# Redesigning a minibinder against a TPR repeat protein

The target was a TPR subfamily 2 repeat-containing protein from Candidatus Pelagibacteraceae.

Target sequence: MKKLFLTLSLILLTATYSFAAGSSGDTKKKVNKNKYGDEYRVALKNIEKAKKLEKKNKNEKAEKHYKIAIEKLLETNKLIPSNPDVFNYLGFSYRKIGDYKSAEIYYAIGLELDPTHVGINEYMGELFVTTNRMDLAKERLAVLKNCNCEEYDELKAVIDGKKESKY

Starting binder: DDDDDDDDDEEVKKELKEWIEELKEIEEEAKEDGDPKGERIAKRIIKIFKEDSSENKKVRKAWIADFKGNAKEIFEEFKLRRKEK

All structures here were computed rather than measured, so every effect on binding should be read as a prediction.

## Round 1: K37L/F67L

K37L/F67L brought a large predicted gain and became the parent for the next round. In binder helix 2, Lys37 had rested against the target's Glu112. Leu37 kept that contact and also reached Leu113, a natural partner for a nonpolar side chain. In helix 4, Leu67 covered the target's Ile105 and Tyr106, just as the bulkier Phe67 had.

The binder also rearranged around the target's Lys101, losing a contact from Trp63 but adding one from Phe49, plus hydrogen bonds from Asn56 and the Ile48 backbone. A closer hydrophobic fit may explain the gain, though neither replacement was tested alone.

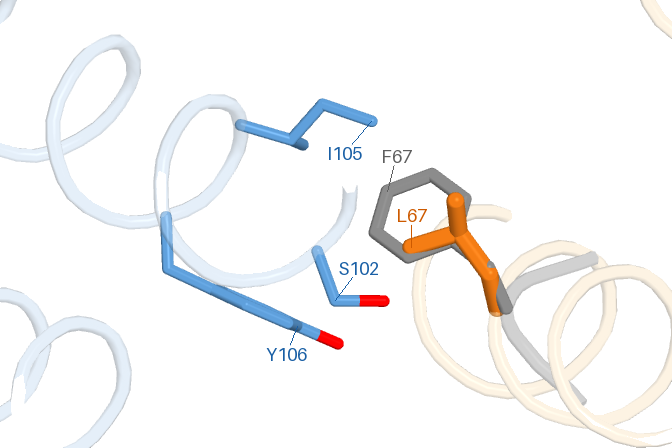
F67L beside the target's Ser102, Ile105 and Tyr106, with the old side chain in gray, the new one in orange and target residues in blue. Only one of the repeated predictions is pictured each time, with dashes for its possible hydrogen bonds; the description keeps to bonds found in a majority of the models.

## Round 2: A71L/E73Y/I74V/R82L

With A71L/E73Y/I74V/R82L, all in binder helix 4, the modelled interface improved, and this design became the parent. Ala71 had made no lasting contact, whereas the longer Leu71 reached the target's Ile105. Val74 kept Ile74's contact with the target's Phe87 and added Ile109. Tyr73 gave up Glu73's salt bridge to the target's Lys78 and leaned against that lysine instead. Position 82 stayed out of the interface.

The added nonpolar contact plausibly outweighed the lost charge pair, but the credit belonged to the set as a whole.

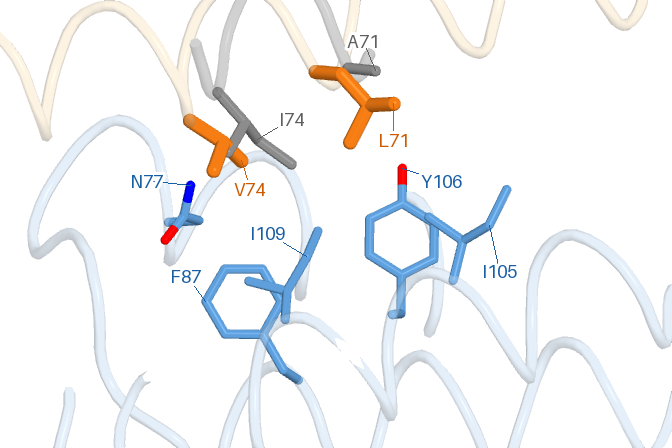
I74V and A71L with the target's Asn77, Phe87, Ile105, Tyr106 and Ile109.

## Round 3: E10A/N56P/N70T/E84A

E10A/N56P/N70T/E84A was predicted to bind far worse, so the parent was kept. Binder positions 10 and 84 lay away from the target. Proline at 56, in helix 3, could not supply the asparagine's hydrogen bond to the target's Lys101. In helix 4, Asn70 had sat against the target's Leu74, but Thr70 met Phe87 and Tyr106 and made a backbone hydrogen bond with Asn77.

The binder shifted, and its Leu71 slid from the target's Ile105 to Ile109. Either interface replacement could have driven the loss.

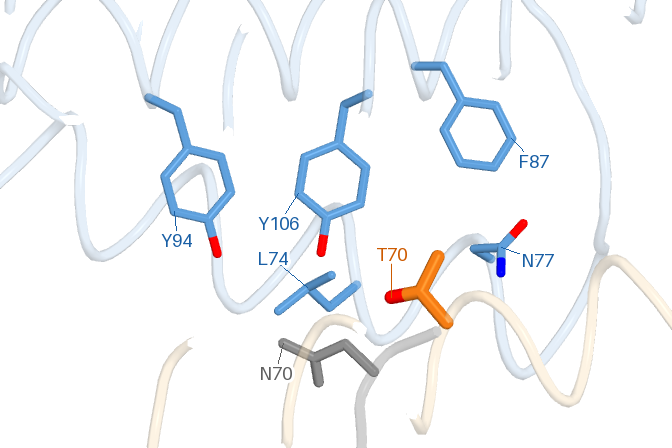
N70T among the target's Leu74, Asn77, Phe87, Tyr94 and Tyr106.

## Round 4: S53L

On its own, S53L was predicted to weaken binding and was dropped. Ser53, in a binder loop, had only grazed the target's Lys101, and Leu53 found no regular partner. The pose moved, costing the binder's Ile48 its backbone hydrogen bond to Lys101 and its contact with Ile105. New interactions, including a salt bridge from the binder's Asp52 to Lys101, apparently did not compensate. The small polar serine may have suited the loop's shape better.

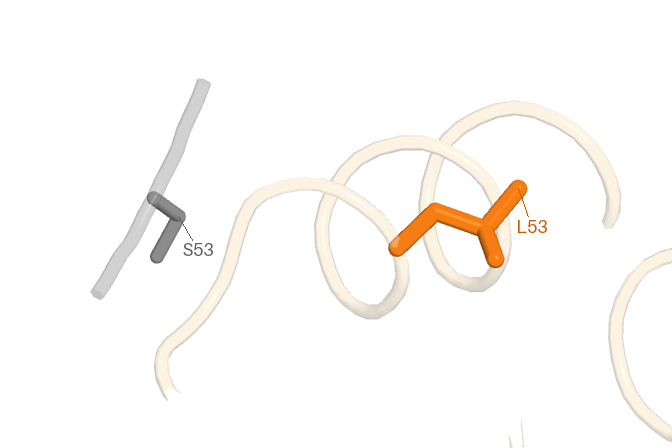
S53L, with the old binder laid onto the new pose and no target residue close enough to draw.

## Round 5: D8E/L23F/R44T/N70S

The outcome of D8E/L23F/R44T/N70S was a large predicted loss, leaving the parent in place. The variant could not be placed reliably on the target, so only the old contacts offered clues. The binder's Asp8 and Leu23, in helix 1, had been outside the interface. Its Arg44 had lain over the target's Ala108 and formed a salt bridge with Glu112, which a short, neutral threonine could not reproduce. Its Asn70 had touched the target's Leu74. Those two replacements were the obvious suspects, although Phe23 might also have disturbed the fold.

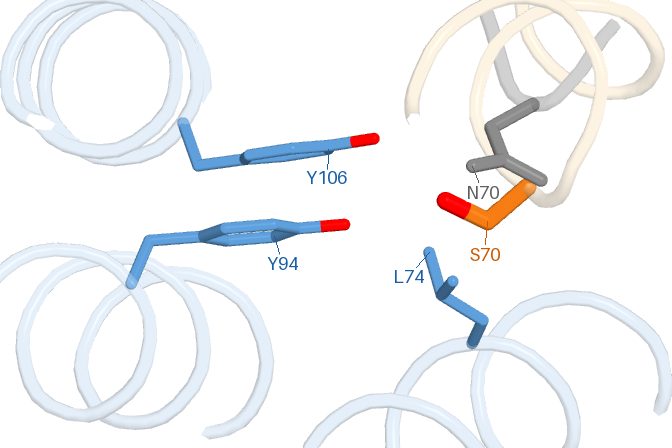
N70S near the target's Leu74, Tyr94 and Tyr106, with the variant laid onto the earlier design's pose.

## Round 6: R40W/E51K/F78Y/R81Q

R40W/E51K/F78Y/R81Q made a much poorer predicted binder and was discarded. It docked in a different way altogether. The binder's Arg40 had formed a salt bridge with the target's Glu112, while Trp40 settled among Asn77, Ser82, Phe87 and Ile109. Position 78 left the target's Leu113 for Leu74 and Tyr106. Lys51 brushed the target's Pro115, where Glu51 had been near Glu104, and Gln81 lost the arginine's faint contact with Ser82.

Trading a charge pair for a large aromatic ring may have encouraged the move, but no replacement could be singled out.

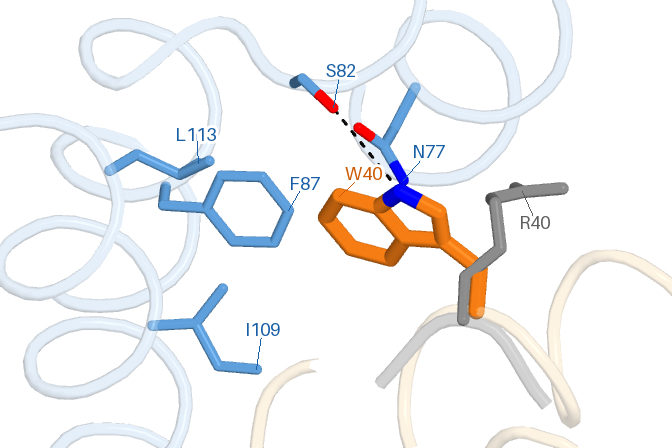
R40W with the target's Asn77, Ser82, Phe87, Ile109 and Leu113, the old binder laid onto the new pose.

## Round 7: D6P/N70T

The modelled interface deteriorated sharply with D6P/N70T, and the parent stood. Binder position 6 did not engage the target in either form. Thr70 again left the target's Leu74 and lay against Tyr106. As the pose shifted, the binder's Phe49 and Asn56 let go of Lys101, and its Leu71 came off Ile105. The resemblance to round 3 cast suspicion on the threonine.

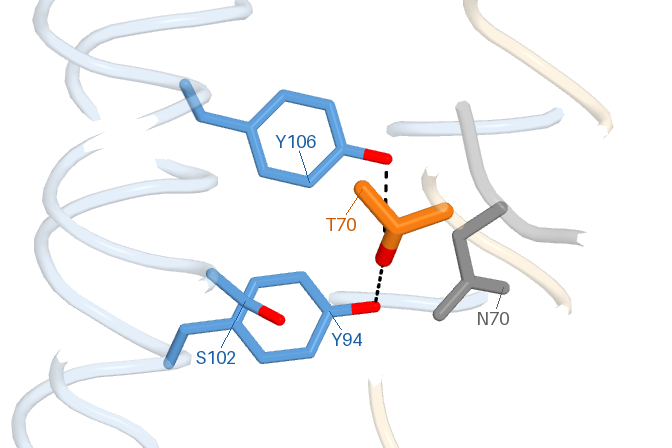
N70T near the target's Tyr94, Ser102 and Tyr106, with the old binder laid onto the new pose.

## Round 8: D66M

D66M was predicted to bind much worse and was not kept. Asp66, in binder helix 4, had no consistent partner on the target, yet the methionine variant gave no trustworthy docked structure. The contacts did not explain this result.

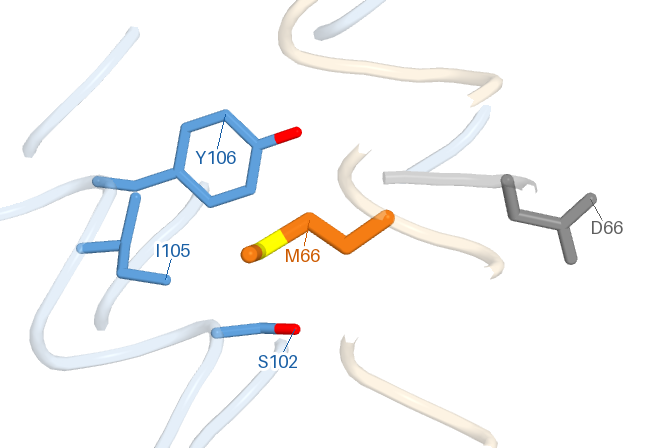
D66M near the target's Ser102, Ile105 and Tyr106, with the variant laid onto the earlier design's pose.

## Round 9: F49L

F49L was predicted to strengthen binding, and it became the new parent. In binder helix 2, Phe49 had pressed against the target's Lys101 and Ile105, which the smaller Leu49 touched only lightly. Meanwhile, the backbone of the binder's Glu51 gained a hydrogen bond to Lys101. Removing the ring may have let the neighboring loop settle closer while keeping position 49 hydrophobic.

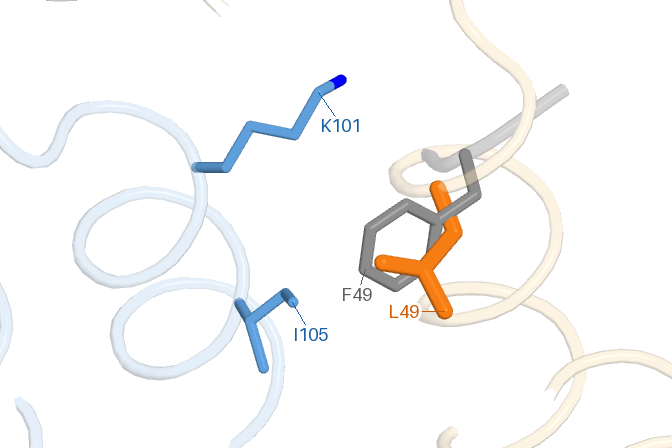
F49L beside the target's Lys101 and Ile105.

## Round 10: R44T/D52L

A large predicted loss followed R44T/D52L, which yielded no dependable pose and was set aside. The binder's Arg44 had contacted the target's Ala108 and Glu112, pairing with the latter's charge, while Asp52 in the loop had no regular partner. As in round 5, threonine removed both the reach and the positive charge at 44. That was a plausible cause, but Leu52 could also have contributed.

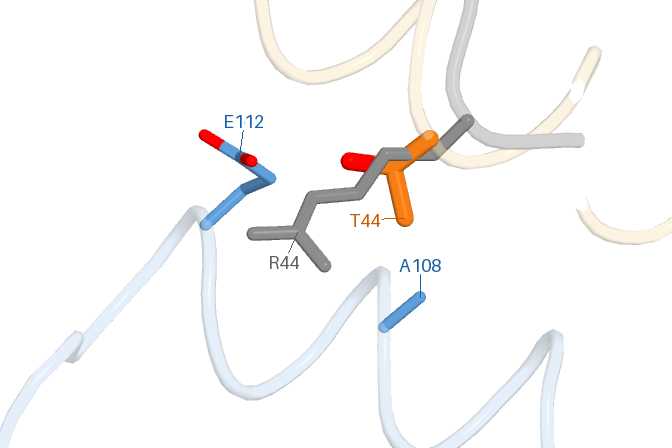
R44T near the target's Ala108 and Glu112, with the variant laid onto the earlier design's pose.

## Round 11: D52L/N70T

D52L/N70T was a poorer predicted binder than the parent, which was retained. Leu52 merely skimmed the target's Lys101. Thr70 moved from the target's Leu74 to Ser102, Ile105 and Tyr106, hydrogen bonding with the serine.

In the shifted pose, the backbones of the binder's Ile48 and Glu51 both lost their hydrogen bonds to Lys101. Its Asp66 also ended up beside the target's Asp99, bringing two negative charges together. These costs probably exceeded the value of the threonine's new contacts.

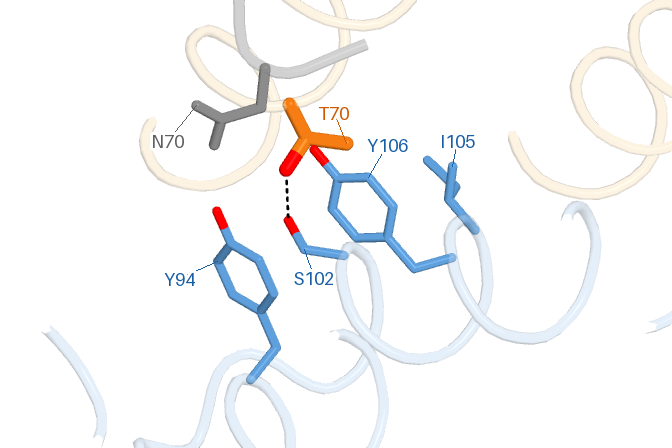
N70T with the target's Tyr94, Ser102, Ile105 and Tyr106, the old binder laid onto the new pose.

## Round 12: N70T

N70T alone was predicted to weaken binding greatly, and the parent kept its asparagine. Thr70 exchanged the target's Leu74 for Phe87, Tyr106 and a backbone hydrogen bond with Asn77. The binder's Ile45, Trp63 and Leu67 picked up nonpolar contacts, but Trp63 lost a hydrogen bond to the target's Asp99 and Leu71 parted from Ile105.

This round showed that the threonine was enough for a predicted loss, despite having more partners. Its side chain branches next to the backbone, which may have altered how helix 4 sat on the target.

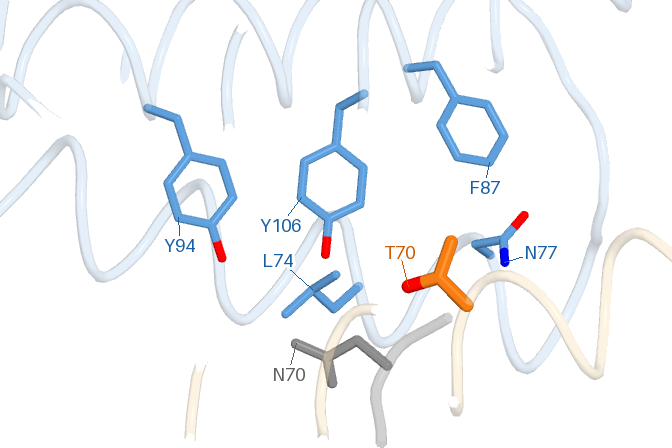
N70T surrounded by the target's Leu74, Asn77, Phe87, Tyr94 and Tyr106.

## Round 13: E51V/K58N/Y73T/F78M

Predicted binding was essentially unchanged by E51V/K58N/Y73T/F78M, so the parent stayed. Val51 kept the backbone hydrogen bond to the target's Lys101, shedding both a salt bridge with Arg133 and a like-charge encounter with Glu104. In helix 3, Asn58 rested on the target's Asp99, where Lys58 had hydrogen bonded to the Gly98 backbone.

Thr73 lost the tyrosine's contact with the target's Lys78 and only brushed Asn77. Met78 lightly touched Ser82 and Leu113, the latter a firmer contact for Phe78. These positions seemed tolerant, although opposing effects could have cancelled.

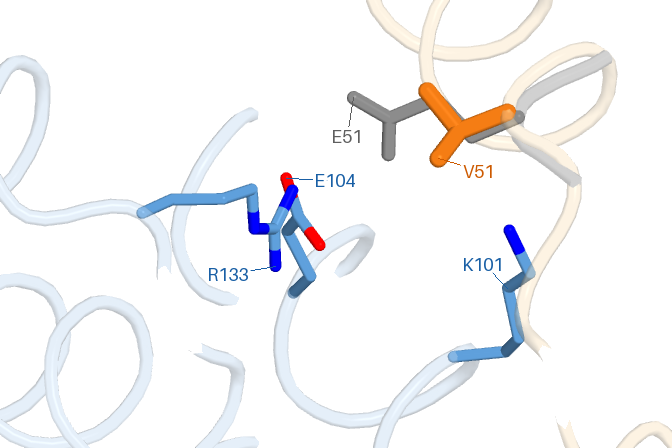
E51V beside the target's Lys101, Glu104 and Arg133.

## Round 14: R60S/N70T

R60S/N70T was predicted to bind far worse and was not carried forward. Loop position 60 of the binder had no lasting target contact before or after. This time Thr70 kept the target's Leu74 while adding Tyr106, and the binder's Asn56 lost its hydrogen bond to Lys101.

Losing Leu74 therefore could not be the whole problem with threonine. It met Tyr106 in every model, which fitted the idea of a subtly misseated helix.

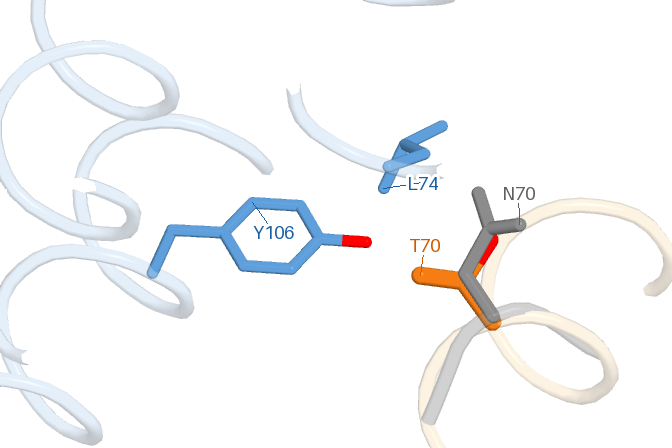
N70T with the target's Leu74 and Tyr106, the old binder laid onto the new pose.

## Round 15: E51K

E51K left the modelled interface about as good as before and did not displace the parent. Lys51 preserved the backbone hydrogen bond to the target's Lys101 and lay against Arg133, without the glutamate's salt bridge. With the target's acidic Glu104 and basic Arg133 both nearby, either charge probably met a mix of attraction and repulsion. The backbone bond was common to glutamate, valine and lysine in this pose.

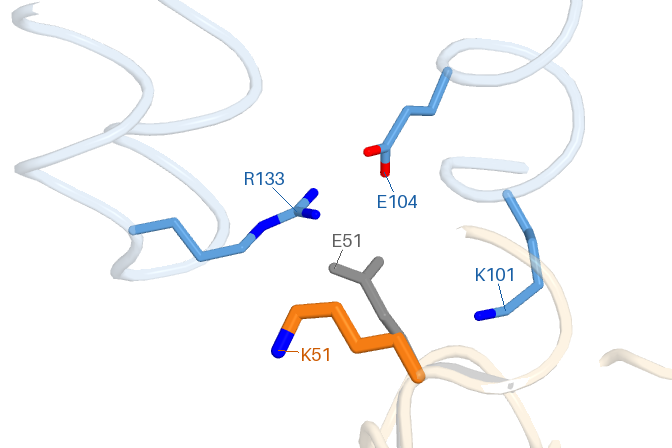
E51K beside the target's Lys101, Glu104 and Arg133.

## Round 16: F78L

F78L produced no clear predicted gain or loss, and Phe78 was retained. The smaller leucine in binder helix 4 only just reached the target's Leu113. The binder's Glu77 and Arg81 gained interactions with Ser82, and its Ile45 moved from Ile105 to Ile109. Its Leu71 lost Ile105, and Glu51 lost the backbone bond to Lys101. These exchanges apparently balanced, suggesting that the aromatic ring was dispensable.

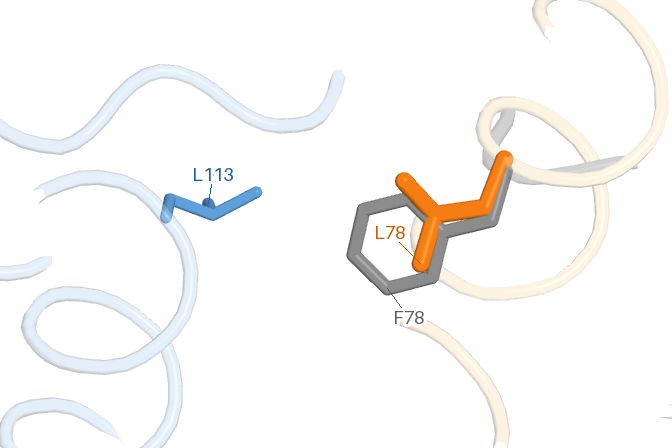
F78L next to the target's Leu113, with the old binder laid onto the new pose.

## Round 17: E28G/K50E

With E28G/K50E, predicted binding held roughly level, and the parent remained. Neither position 28 in binder helix 1 nor position 50 in helix 2 engaged the target, before or after. That probably explained why a helix-weakening glycine and a charge reversal made so little difference.

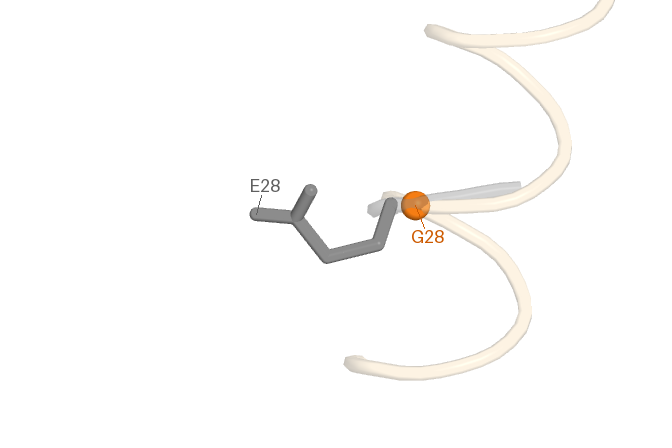
E28G, with no target residue close enough to draw.

## Round 18: E51G/V59T/L71F/E77K

E51G/V59T/L71F/E77K gave a large predicted loss, with no credible placement on the target, and was dropped. In the parent, the binder's Leu71 had nestled against the target's Ile105 and Tyr106, and its Glu77 against Pro81. Glu51 had bonded to the target's Lys101 and Arg133, while Val59 had no regular partner. Phenylalanine may have crowded position 71, or glycine may have loosened the loop, but the four effects could not be separated.

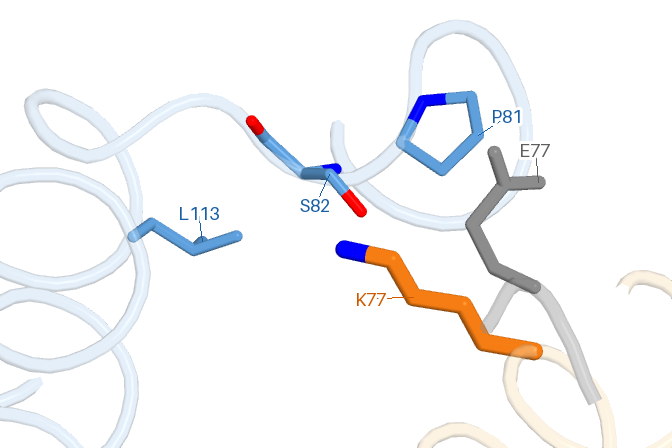
E77K near the target's Pro81, Ser82 and Leu113, with the variant laid onto the earlier design's pose.

## The final design

The best design came from round 9 and carried K37L/F49L/F67L/A71L/E73Y/I74V/R82L. It was predicted to bind far better than the starting binder, with a confidently modelled interface.

Final binder: DDDDDDDDDEEVKKELKEWIEELKEIEEEAKEDGDPLGERIAKRIIKILKEDSSENKKVRKAWIADLKGNLKYVFEEFKLRLKEK

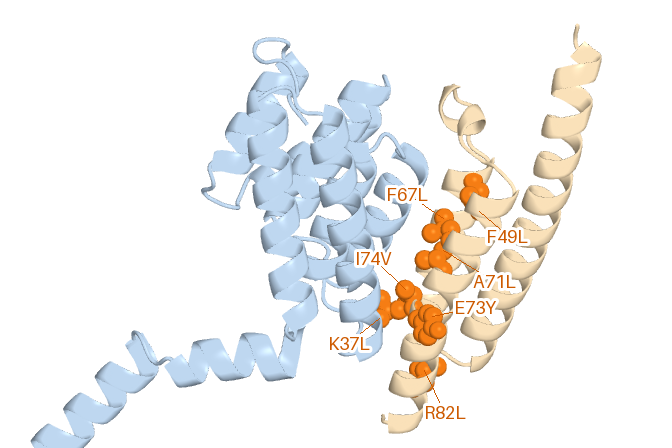
The whole final complex, with the target in pale blue, the binder in pale orange and side chains that differ from the start as orange spheres.

## What this target wants from a binder

The predictions favored aliphatic side chains from binder helices 2 and 4 over the target's Phe87, Ile105, Tyr106, Ile109 and Leu113. Leu37, Ile41, Ile45, Ile48, Leu67, Leu71 and Val74 supplied that cover, and leucine did better than phenylalanine at 49. The target's Glu112 was paired with the binder's Arg40 and Arg44, and every variant lacking one of them fared much worse, though always alongside other replacements.

The target's Lys101 served as a polar anchor, hydrogen bonding with the binder's Asn56 and the backbone at 48 and 51. The binder's Trp63 added a nonpolar contact there and hydrogen bonds to the target's Asp99 and Ser102. Side-chain identity mattered less at binder position 51, and position 78 accepted leucine as well as phenylalanine.

The predictions favored keeping the binder's Asn70, Asp66 and Ser53, since threonine, methionine and leucine, respectively, each caused a predicted loss there on their own. Overall, they favored a snug hydrophobic fit that preserved the binder's seating and its polar anchors, and disfavored new contacts bought by moving the pose.